User: The target is an ester cyclase from Streptomyces: MRDSRQRNDSDLRKHREELVLRHTAAVMSSAGRGPGGVCRVVPFDEQPLVGDDAVRRHFEAMLAAFPDLEHEVLAIHHTADVVILESRINGTQAADWQDIPNRGKRMELPVAVLSQFDGEFLVDGTLYYDRVVAARQLV
The starting design is a 91-residue minibinder: GIDADRVKNILRMVPDEDAERAADFLAENYGPIPVDVSGLTYDELLAEAAELERRIGSPEGDRMTDDEMHATALRYLALRAAAYEIREAAQ

In silico complex, binder last:
């Protein structure tokens, strides 16, 4: 039992990673009406969306506009208490979205998800993306 | 340690299956508070949990002291854990 702190840190990182992936997926799916791991969305060129209802409605609108929406994880980084996902939200536009007319284009939108932890418990989550990048792809 | 805003986020994000572990975590950090929900039916457990959730998310929750939030959180999690156990036992 010489290095139980090292085992605990590795187990903690694995646990945190599983939670982040599960909760992020739940926010981005039609089945994700339960609590999500994202409390805030920052689209950069607009006001942040804050709170569970605002975030849920945001992704519901996105799913309605991109019925094939998927979340692709590219990298996971661990700090002392923040897990950072580098990811991409992908889909093909099938309806107007955020005042962007539907032209049937494919979106591959880079996002970052910052998930704050207190021990094993997720206590905050923020999703960042650049709406201008999304709009440019959907021209 | 956990402050009231972080406790609110845990309560909002934790799934029912983890409610007992979340209660243990809060008790370890802020001290145990006895909670007894054994006399409540499934519907009563859900109704009280929903009312506590409403209070926590309202301006009343913003005015709770750390001690009030801690006690409320422990009871809320105990209600959810008990409801989960009843639901799982009925499968």
């Amino acid at each position: 039992m010489r290095d139980s702190r090292q085992r605990n840190d590795s187990d903690l990182r694995k646990h945190r990673e599983e939670l982040v992936l599960r909760h992020t997926a739940a926010v981005m799916s039609s089945a994700g009406r339960g609590p999500g791991g994202v409390c805030r969305v920052v689209p950069f060129d607009e006001q942040p969306l804050v709170g569970d209802d605002a975030v849920r409605r945001h992704f519901e609108a996105m799913l309605a506009a991109f019925p094939d929406l998927e979340h692709e994880v590219l990298a996971i980084h661990h700090t002392a208490d923040v897990v950072i996902l580098e990811s991409r939200i992908n889909g093909t536009q099938a309806a107007d979205w955020q005042d962007i007319p539907n032209r049937g284009k494919r979106m591959e939108l880079p996002v970052a998800v910052l998930s704050q932890f207190d021990g094993e418990f997720l206590v905050d989550g923020t999703l960042y993306y650049d709406r201008v990048v999304a709009a440019r792809q959907l021209v | 340690g956990i402050d009231a805003d972080r406790v609110k986020n845990i309560l909002r994000m934790v799934p029912d299956e983890d409610a007992e572990r979340a209660a243990d975590f809060l008790a370890e950090n802020y001290g145990p508070i006895p909670v007894d929900v054994s006399g409540l039916t499934y519907d009563e457990l859900l109704a009280e949990a929903a009312e506590l959730e409403r209070r926590i998310g309202s301006p009343e929750g913003d005015r709770m002291t750390d001690d009030e939030m801690h006690a409320t959180a422990l009871r809320y999690l105990a209600l959810r854990a008990a409801a989960y156990e009843i639901r799982e036992a009925a499968q």
How does it sit on the target?

Advisor: Mainly through its first two helices. On helix 1, Arg6, Asn9, Ile10 and Met13 gather around Val123 on a target strand, while Arg12 pairs with target Asp52. On helix 2, Ala22 and Phe25 rest against target Phe121, and Glu17 and Arg21 form salt bridges with target Arg22 and Glu120, respectively. All structures and changes in binding here are predictions, not measurements.

User: What does Arg21Leu do to the binder?

Advisor: Computed binding goes down. Leucine cannot replace the salt bridge to target Glu120, which may explain the drop, though the variant has no reliable placement. The starting design remains the parent sequence, the best so far and the base for each mutation.

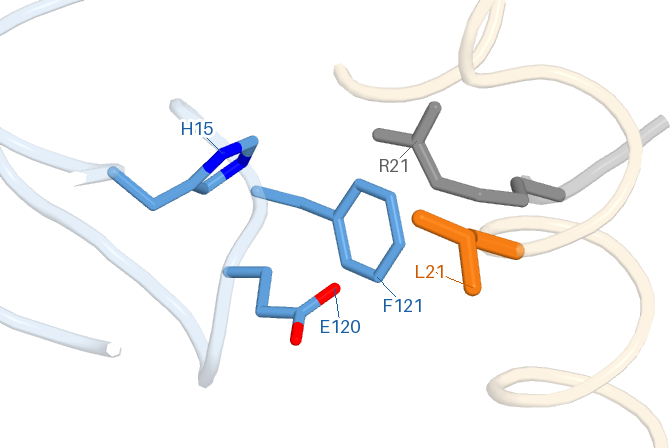
Arg21Leu near target His15, Glu120 and Phe121, with the old side chain gray, the new one orange and target residues blue. Throughout, dashed lines are the polar contacts of just the one model drawn; the text counts only contacts that most of the models share.

User: And Arg6Tyr?

Advisor: It comes out ahead in the prediction and becomes the parent sequence. Tyrosine keeps the contact with target Val123 and adds packing and a hydrogen bond to target Asp118, so a ring with a polar tip seems to suit this mixed surface. Binder Pro15 also gains target Leu19, while binder Ile10 loses target Phe121.

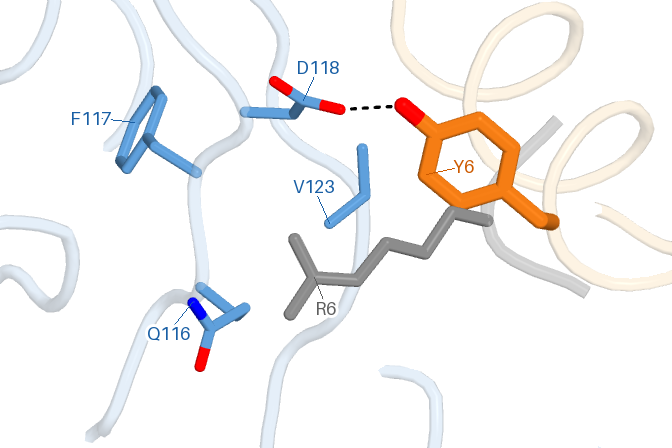
Arg6Tyr beside target Asp118 and Val123.

User: What about Ile10Leu + Met13Tyr?

Advisor: Computed binding goes down sharply. In the parent sequence, Ile10 touches target Val123 and Met13 nestles among target Gly37, Cys39 and Leu122 through Asp124. A rigid ring may fit there less well than flexible methionine, but the new pose is uncertain and neither mutation can be blamed alone.

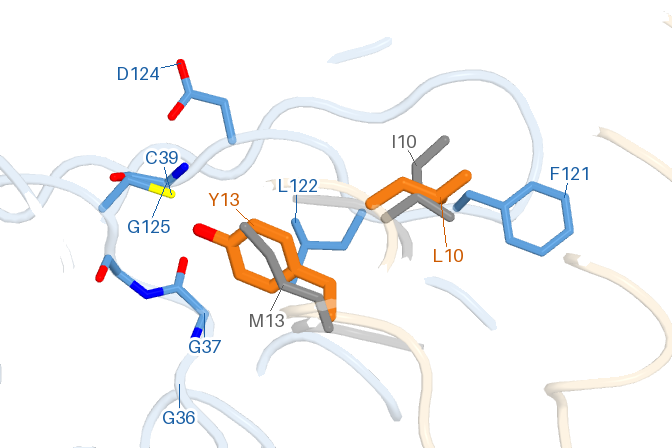
Ile10Leu + Met13Tyr laid onto the parent's pose, near target Cys39, Phe121 and Leu122.

User: How does Glu53Val fare, over on helix 3?

Advisor: It comes out behind in the prediction. Glu53 forms a salt bridge with target Arg33, which uncharged valine cannot do. That loss is a plausible cause, though no dependable pose confirms it.

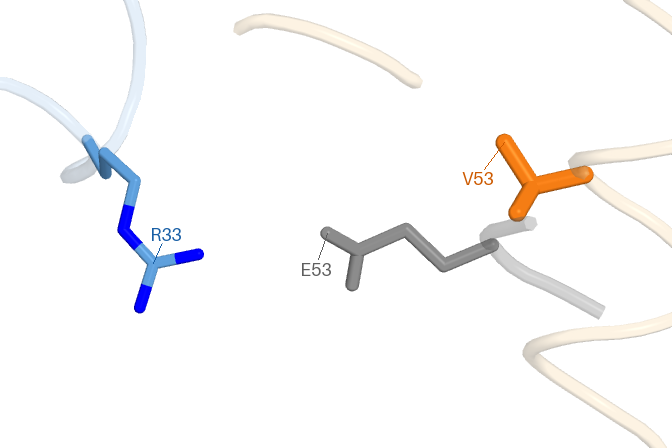
Glu53Val beside target Arg33.

User: What happens with Tyr6Ile?

Advisor: Computed binding drops a long way. Isoleucine lacks both the ring and the hydroxyl with which tyrosine meets target Asp118 and Val123. Its own contacts are unclear, but a greasy side chain alone seems insufficient.

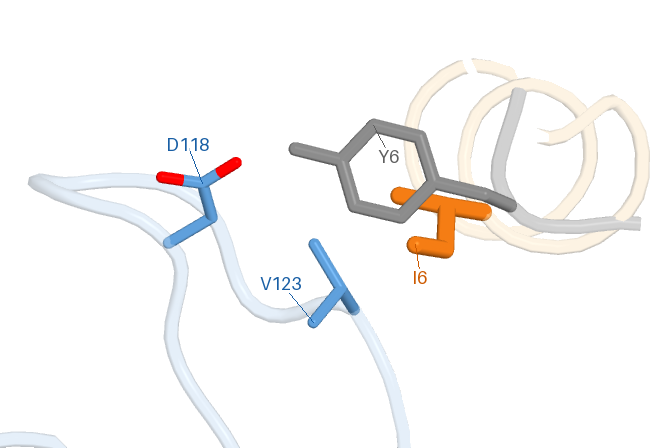
Tyr6Ile with target Asp118 and Val123.

User: And Asn9Tyr + Phe25Val?

Advisor: The pair falls far behind in the prediction. It removes the amide that hydrogen bonds to the backbone of target Val123, and the ring lying against target Asp118 and Phe121. Either loss could matter, and the variant cannot be placed reliably.

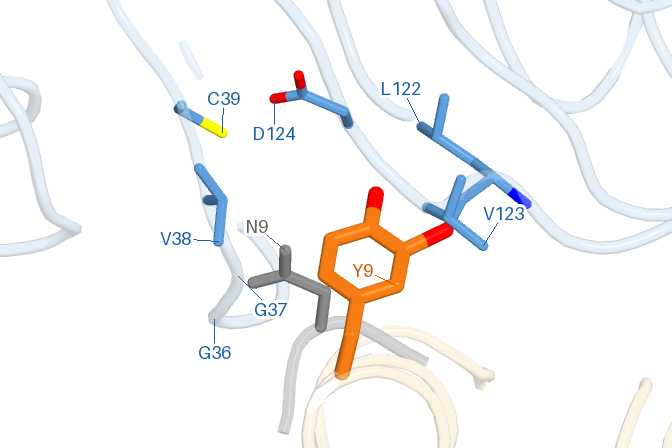
Asn9Tyr near target Val38, Cys39 and Val123.

User: What does Val14Thr do?

Advisor: Computed binding goes up greatly, and the mutation joins the parent sequence. Both side chains touch target Phe121 from the loop between helices 1 and 2. Nearby, binder Arg12 gains contact with target Pro35, and binder Pro15 with target Arg22. Threonine's hydroxyl may help settle the loop, but its own contact does not explain the gain.

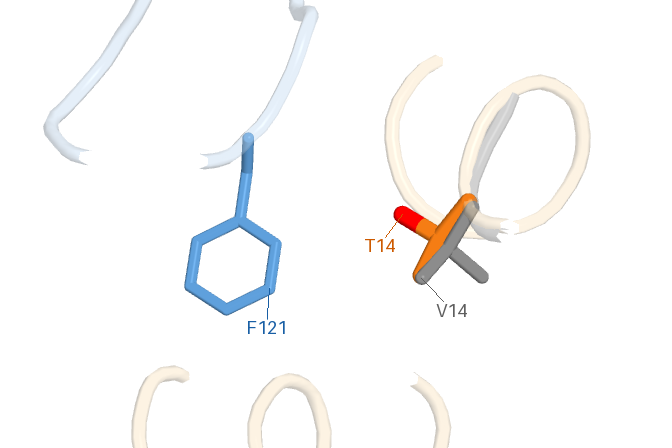
Val14Thr beside target Phe121.

User: How about Ile10Tyr + Arg21Lys?

Advisor: This variant comes out far behind in the prediction. In the parent sequence, Ile10 now lies against target Phe121 and Val123, and Arg21 pairs with target Glu120. Tyrosine may crowd the patch, and lysine keeps the charge with different geometry, but there is no trustworthy pose and the effects cannot be separated.

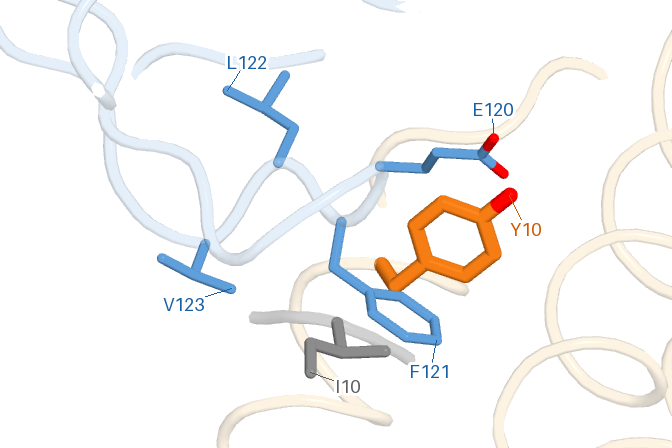
Ile10Tyr among target Glu120, Phe121, Leu122 and Val123.

User: And Phe25His + Asn29Lys?

Advisor: Computed binding goes up, so both are carried forward. Histidine keeps a ring against target Phe121 and trades packing on target Asp118 for a hydrogen bond. Lys29 only grazes that aspartate, where Asn29 has no lasting target contact. The hydrogen bond is an appealing explanation, but neither mutation is tested alone.

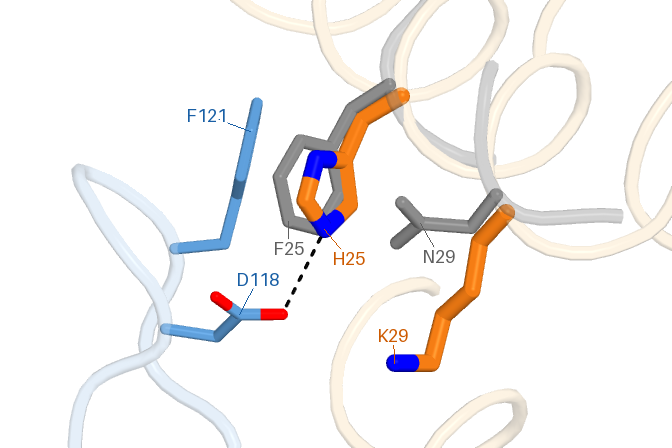
Phe25His + Asn29Lys with target Asp118 and Phe121.

User: What comes of Arg12Phe + Asp18Val?

Advisor: A large fall in computed binding. Phenylalanine cannot reproduce Arg12's salt bridge to target Asp52 or its hydrogen bonds to the backbone of target Gly36 and Val38. Valine removes a negative charge near target Glu120. With both changed and the pose unresolved, the cause stays open.

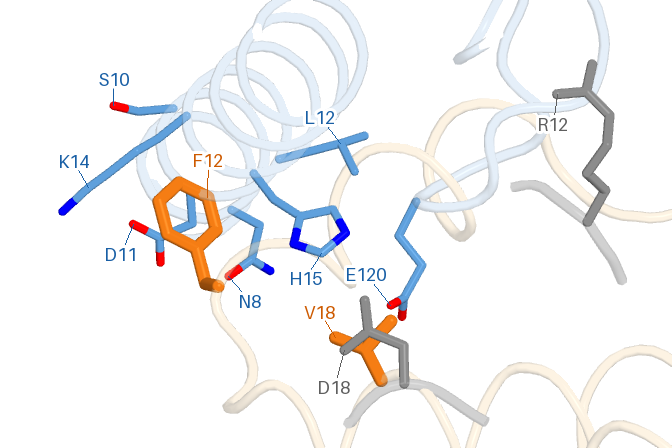
Arg12Phe + Asp18Val laid onto the parent's pose, with target Asp11, Lys14, His15 and Glu120.

User: What about Met13Phe?

Advisor: It comes out behind in the prediction. The ring keeps methionine's contacts with target His23, Gly37, Cys39 and Leu122 but loses Val123. Binder Arg12 also lets go of target Pro35, Gly36 and Val38, suggesting that the bulkier side chain disturbs its neighbor's hold on that loop.

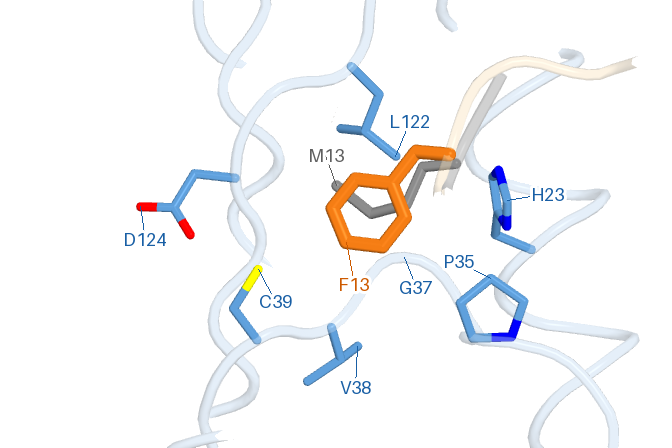
Met13Phe among target His23, Gly37, Cys39 and Leu122.

User: And Ala22Lys?

Advisor: Computed binding goes down steeply. Alanine sits against target Phe121, which lysine only brushes. Binder Lys29 gains a salt bridge to target Asp118, but binder Glu17 nears the like-charged target Glu120, and binder Arg12 loses target Pro35 and Val38. A long side chain here probably shifts the whole fit.

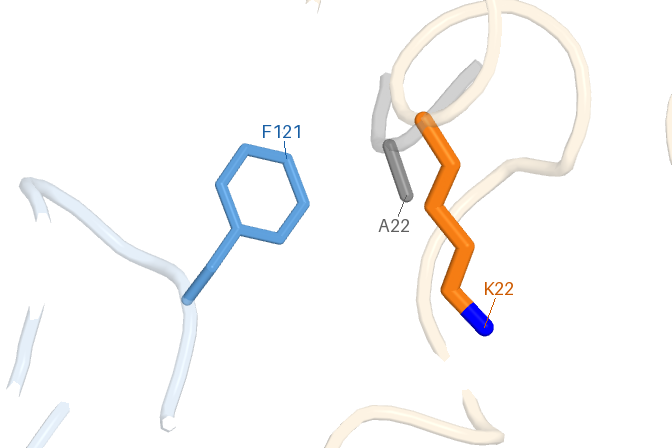
Ala22Lys beside target Phe121.

User: How does Glu17Leu do?

Advisor: The prediction puts it behind the parent sequence. The salt bridge with target Arg22 gives way to a glancing touch, so the negative charge appears to be what counts.

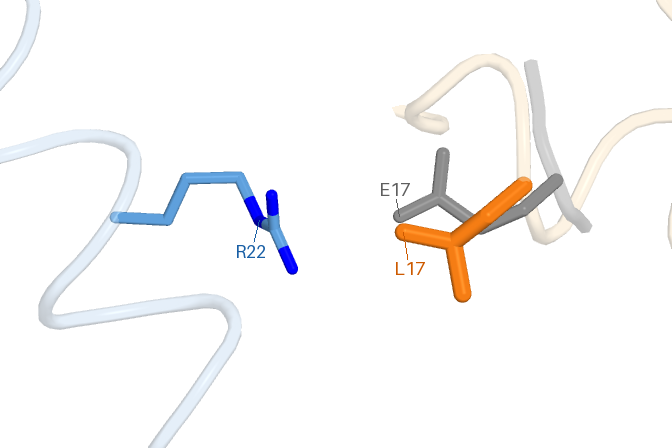
Glu17Leu beside target Arg22.

User: What about Asn9Trp + Met13Val?

Advisor: Computed binding goes far down. Tryptophan spreads over target Val38, Cys39 and Leu122 through Gly125, but lacks asparagine's hydrogen bond to the target Val123 backbone. The shorter valine retains only packing on target His23 and Leu122, and binder His25 loses its hydrogen bond to target Asp118. Broader coverage at position 9 apparently cannot offset the combined losses.

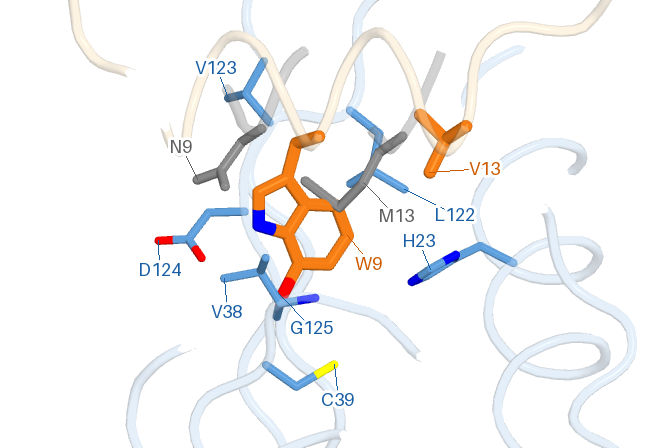
Asn9Trp + Met13Val with target His23, Cys39, Leu122 and Val123.

User: And Tyr6Phe?

Advisor: It lands far behind in the prediction. The ring still rests on target Asp118 and Val123, but the hydrogen bond to the aspartate is gone. Binder Arg12 also slips from target Pro35 and Val38. Since only the hydroxyl is removed, it likely anchors this end of helix 1.

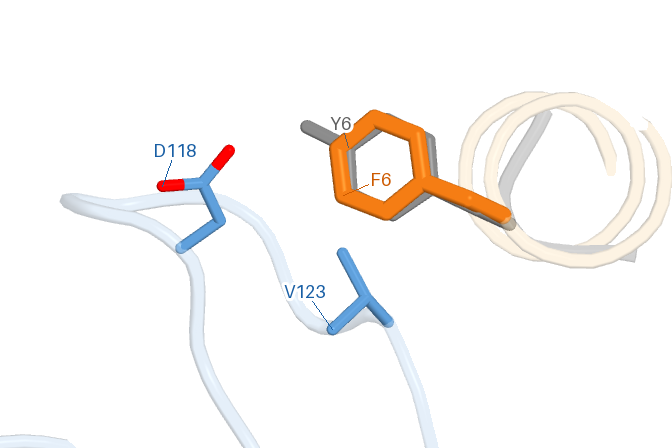
Tyr6Phe with target Asp118 and Val123.

User: What does Glu17Asn + Ala22Arg do?

Advisor: Computed binding falls heavily. Asparagine gives up the salt bridge to target Arg22, and binder Pro15 loses target Leu19 and Arg22. The binder's new arginine still touches target Phe121, as alanine does. Lost charge and added bulk could both contribute.

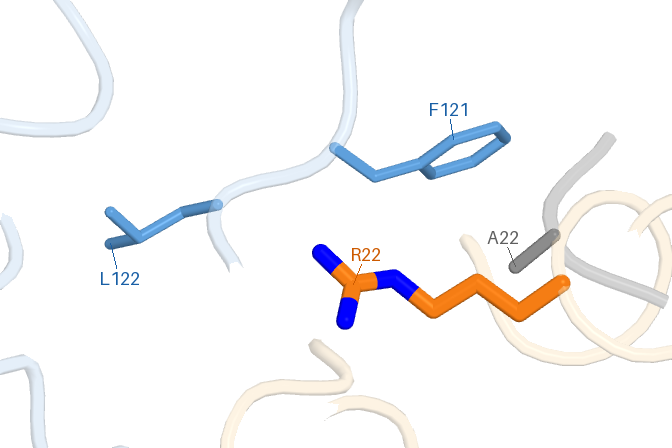
Ala22Arg near target Phe121 and Leu122.

User: And Asp18Val by itself?

Advisor: It comes out far behind in the prediction. Asp18 lies near target Glu120, so removing its charge should ease repulsion, and the contacts do not explain the result. The variant has no clear pose; perhaps aspartate supports the start of helix 2. This mutation could also account for the drop with Arg12Phe + Asp18Val.

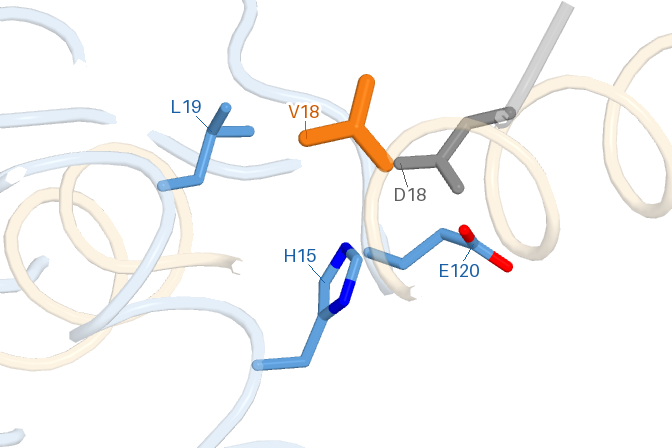
Asp18Val laid onto the parent's pose, near target His15, Leu19 and Glu120.

User: How about Ile10Val + Arg12Leu?

Advisor: Computed binding goes down by a wide margin. Valine loses target Phe121 and only skims Leu122 and Val123. Leucine gives up arginine's bonds to target Gly36, Val38 and Asp52. Binder Lys8 picks up a salt bridge to that aspartate, seemingly too little to compensate for the pair.

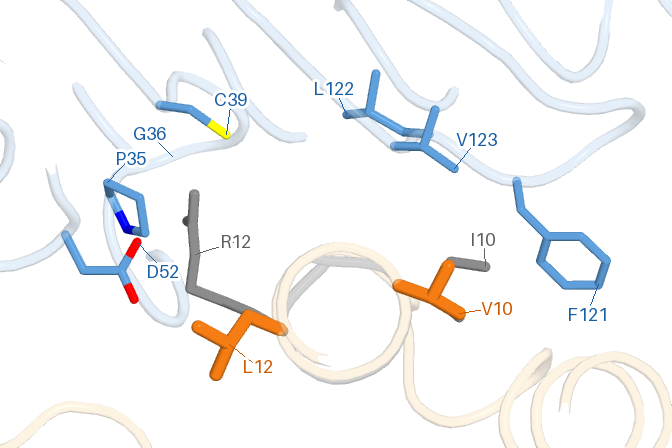
Ile10Val + Arg12Leu with target Gly36, Asp52, Phe121 and Val123.

User: Which design is best overall?

Advisor: The one carrying Arg6Tyr + Val14Thr + Phe25His + Asn29Lys, which comes out far ahead of the start in the prediction and has a confidently modelled interface. Its sequence is: GIDADYVKNILRMTPDEDAERAADHLAEKYGPIPVDVSGLTYDELLAEAAELERRIGSPEGDRMTDDEMHATALRYLALRAAAYEIREAAQ

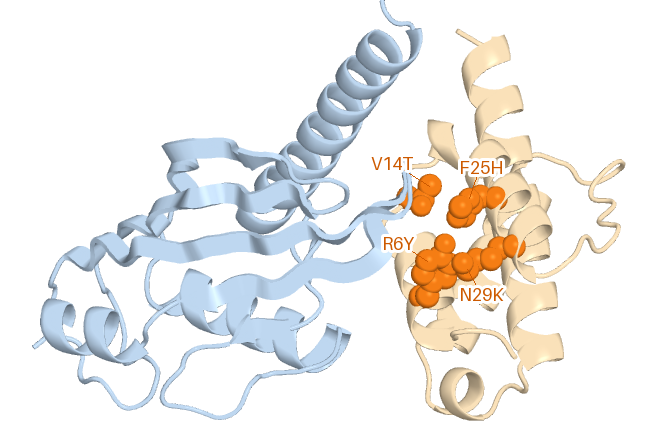
The final complex, with the target pale blue, the binder pale orange and side chains that differ from the start as orange spheres.

User: What does this target want from a binder?

Advisor: The predictions favor close packing around target Phe121, Leu122 and Val123, supplied by the binder's Ile10, flexible Met13 and small Ala22, with threonine at loop position 14. Hydrogen bonds border that patch: binder Tyr6 and His25 reach target Asp118, and binder Asn9 meets the backbone of target Val123. The tyrosine hydroxyl has the clearest support, while His25 is favored only in combination with Lys29.

Farther out, they favor complementary charges, pairing binder Arg12, Glu17 and Arg21 with target Asp52, Arg22 and Glu120, respectively, and keeping binder Asp18 and Glu53. They disfavor aromatic rings at binder position 13, long basic side chains at 22, and hydrophobic replacements for the surrounding charged residues.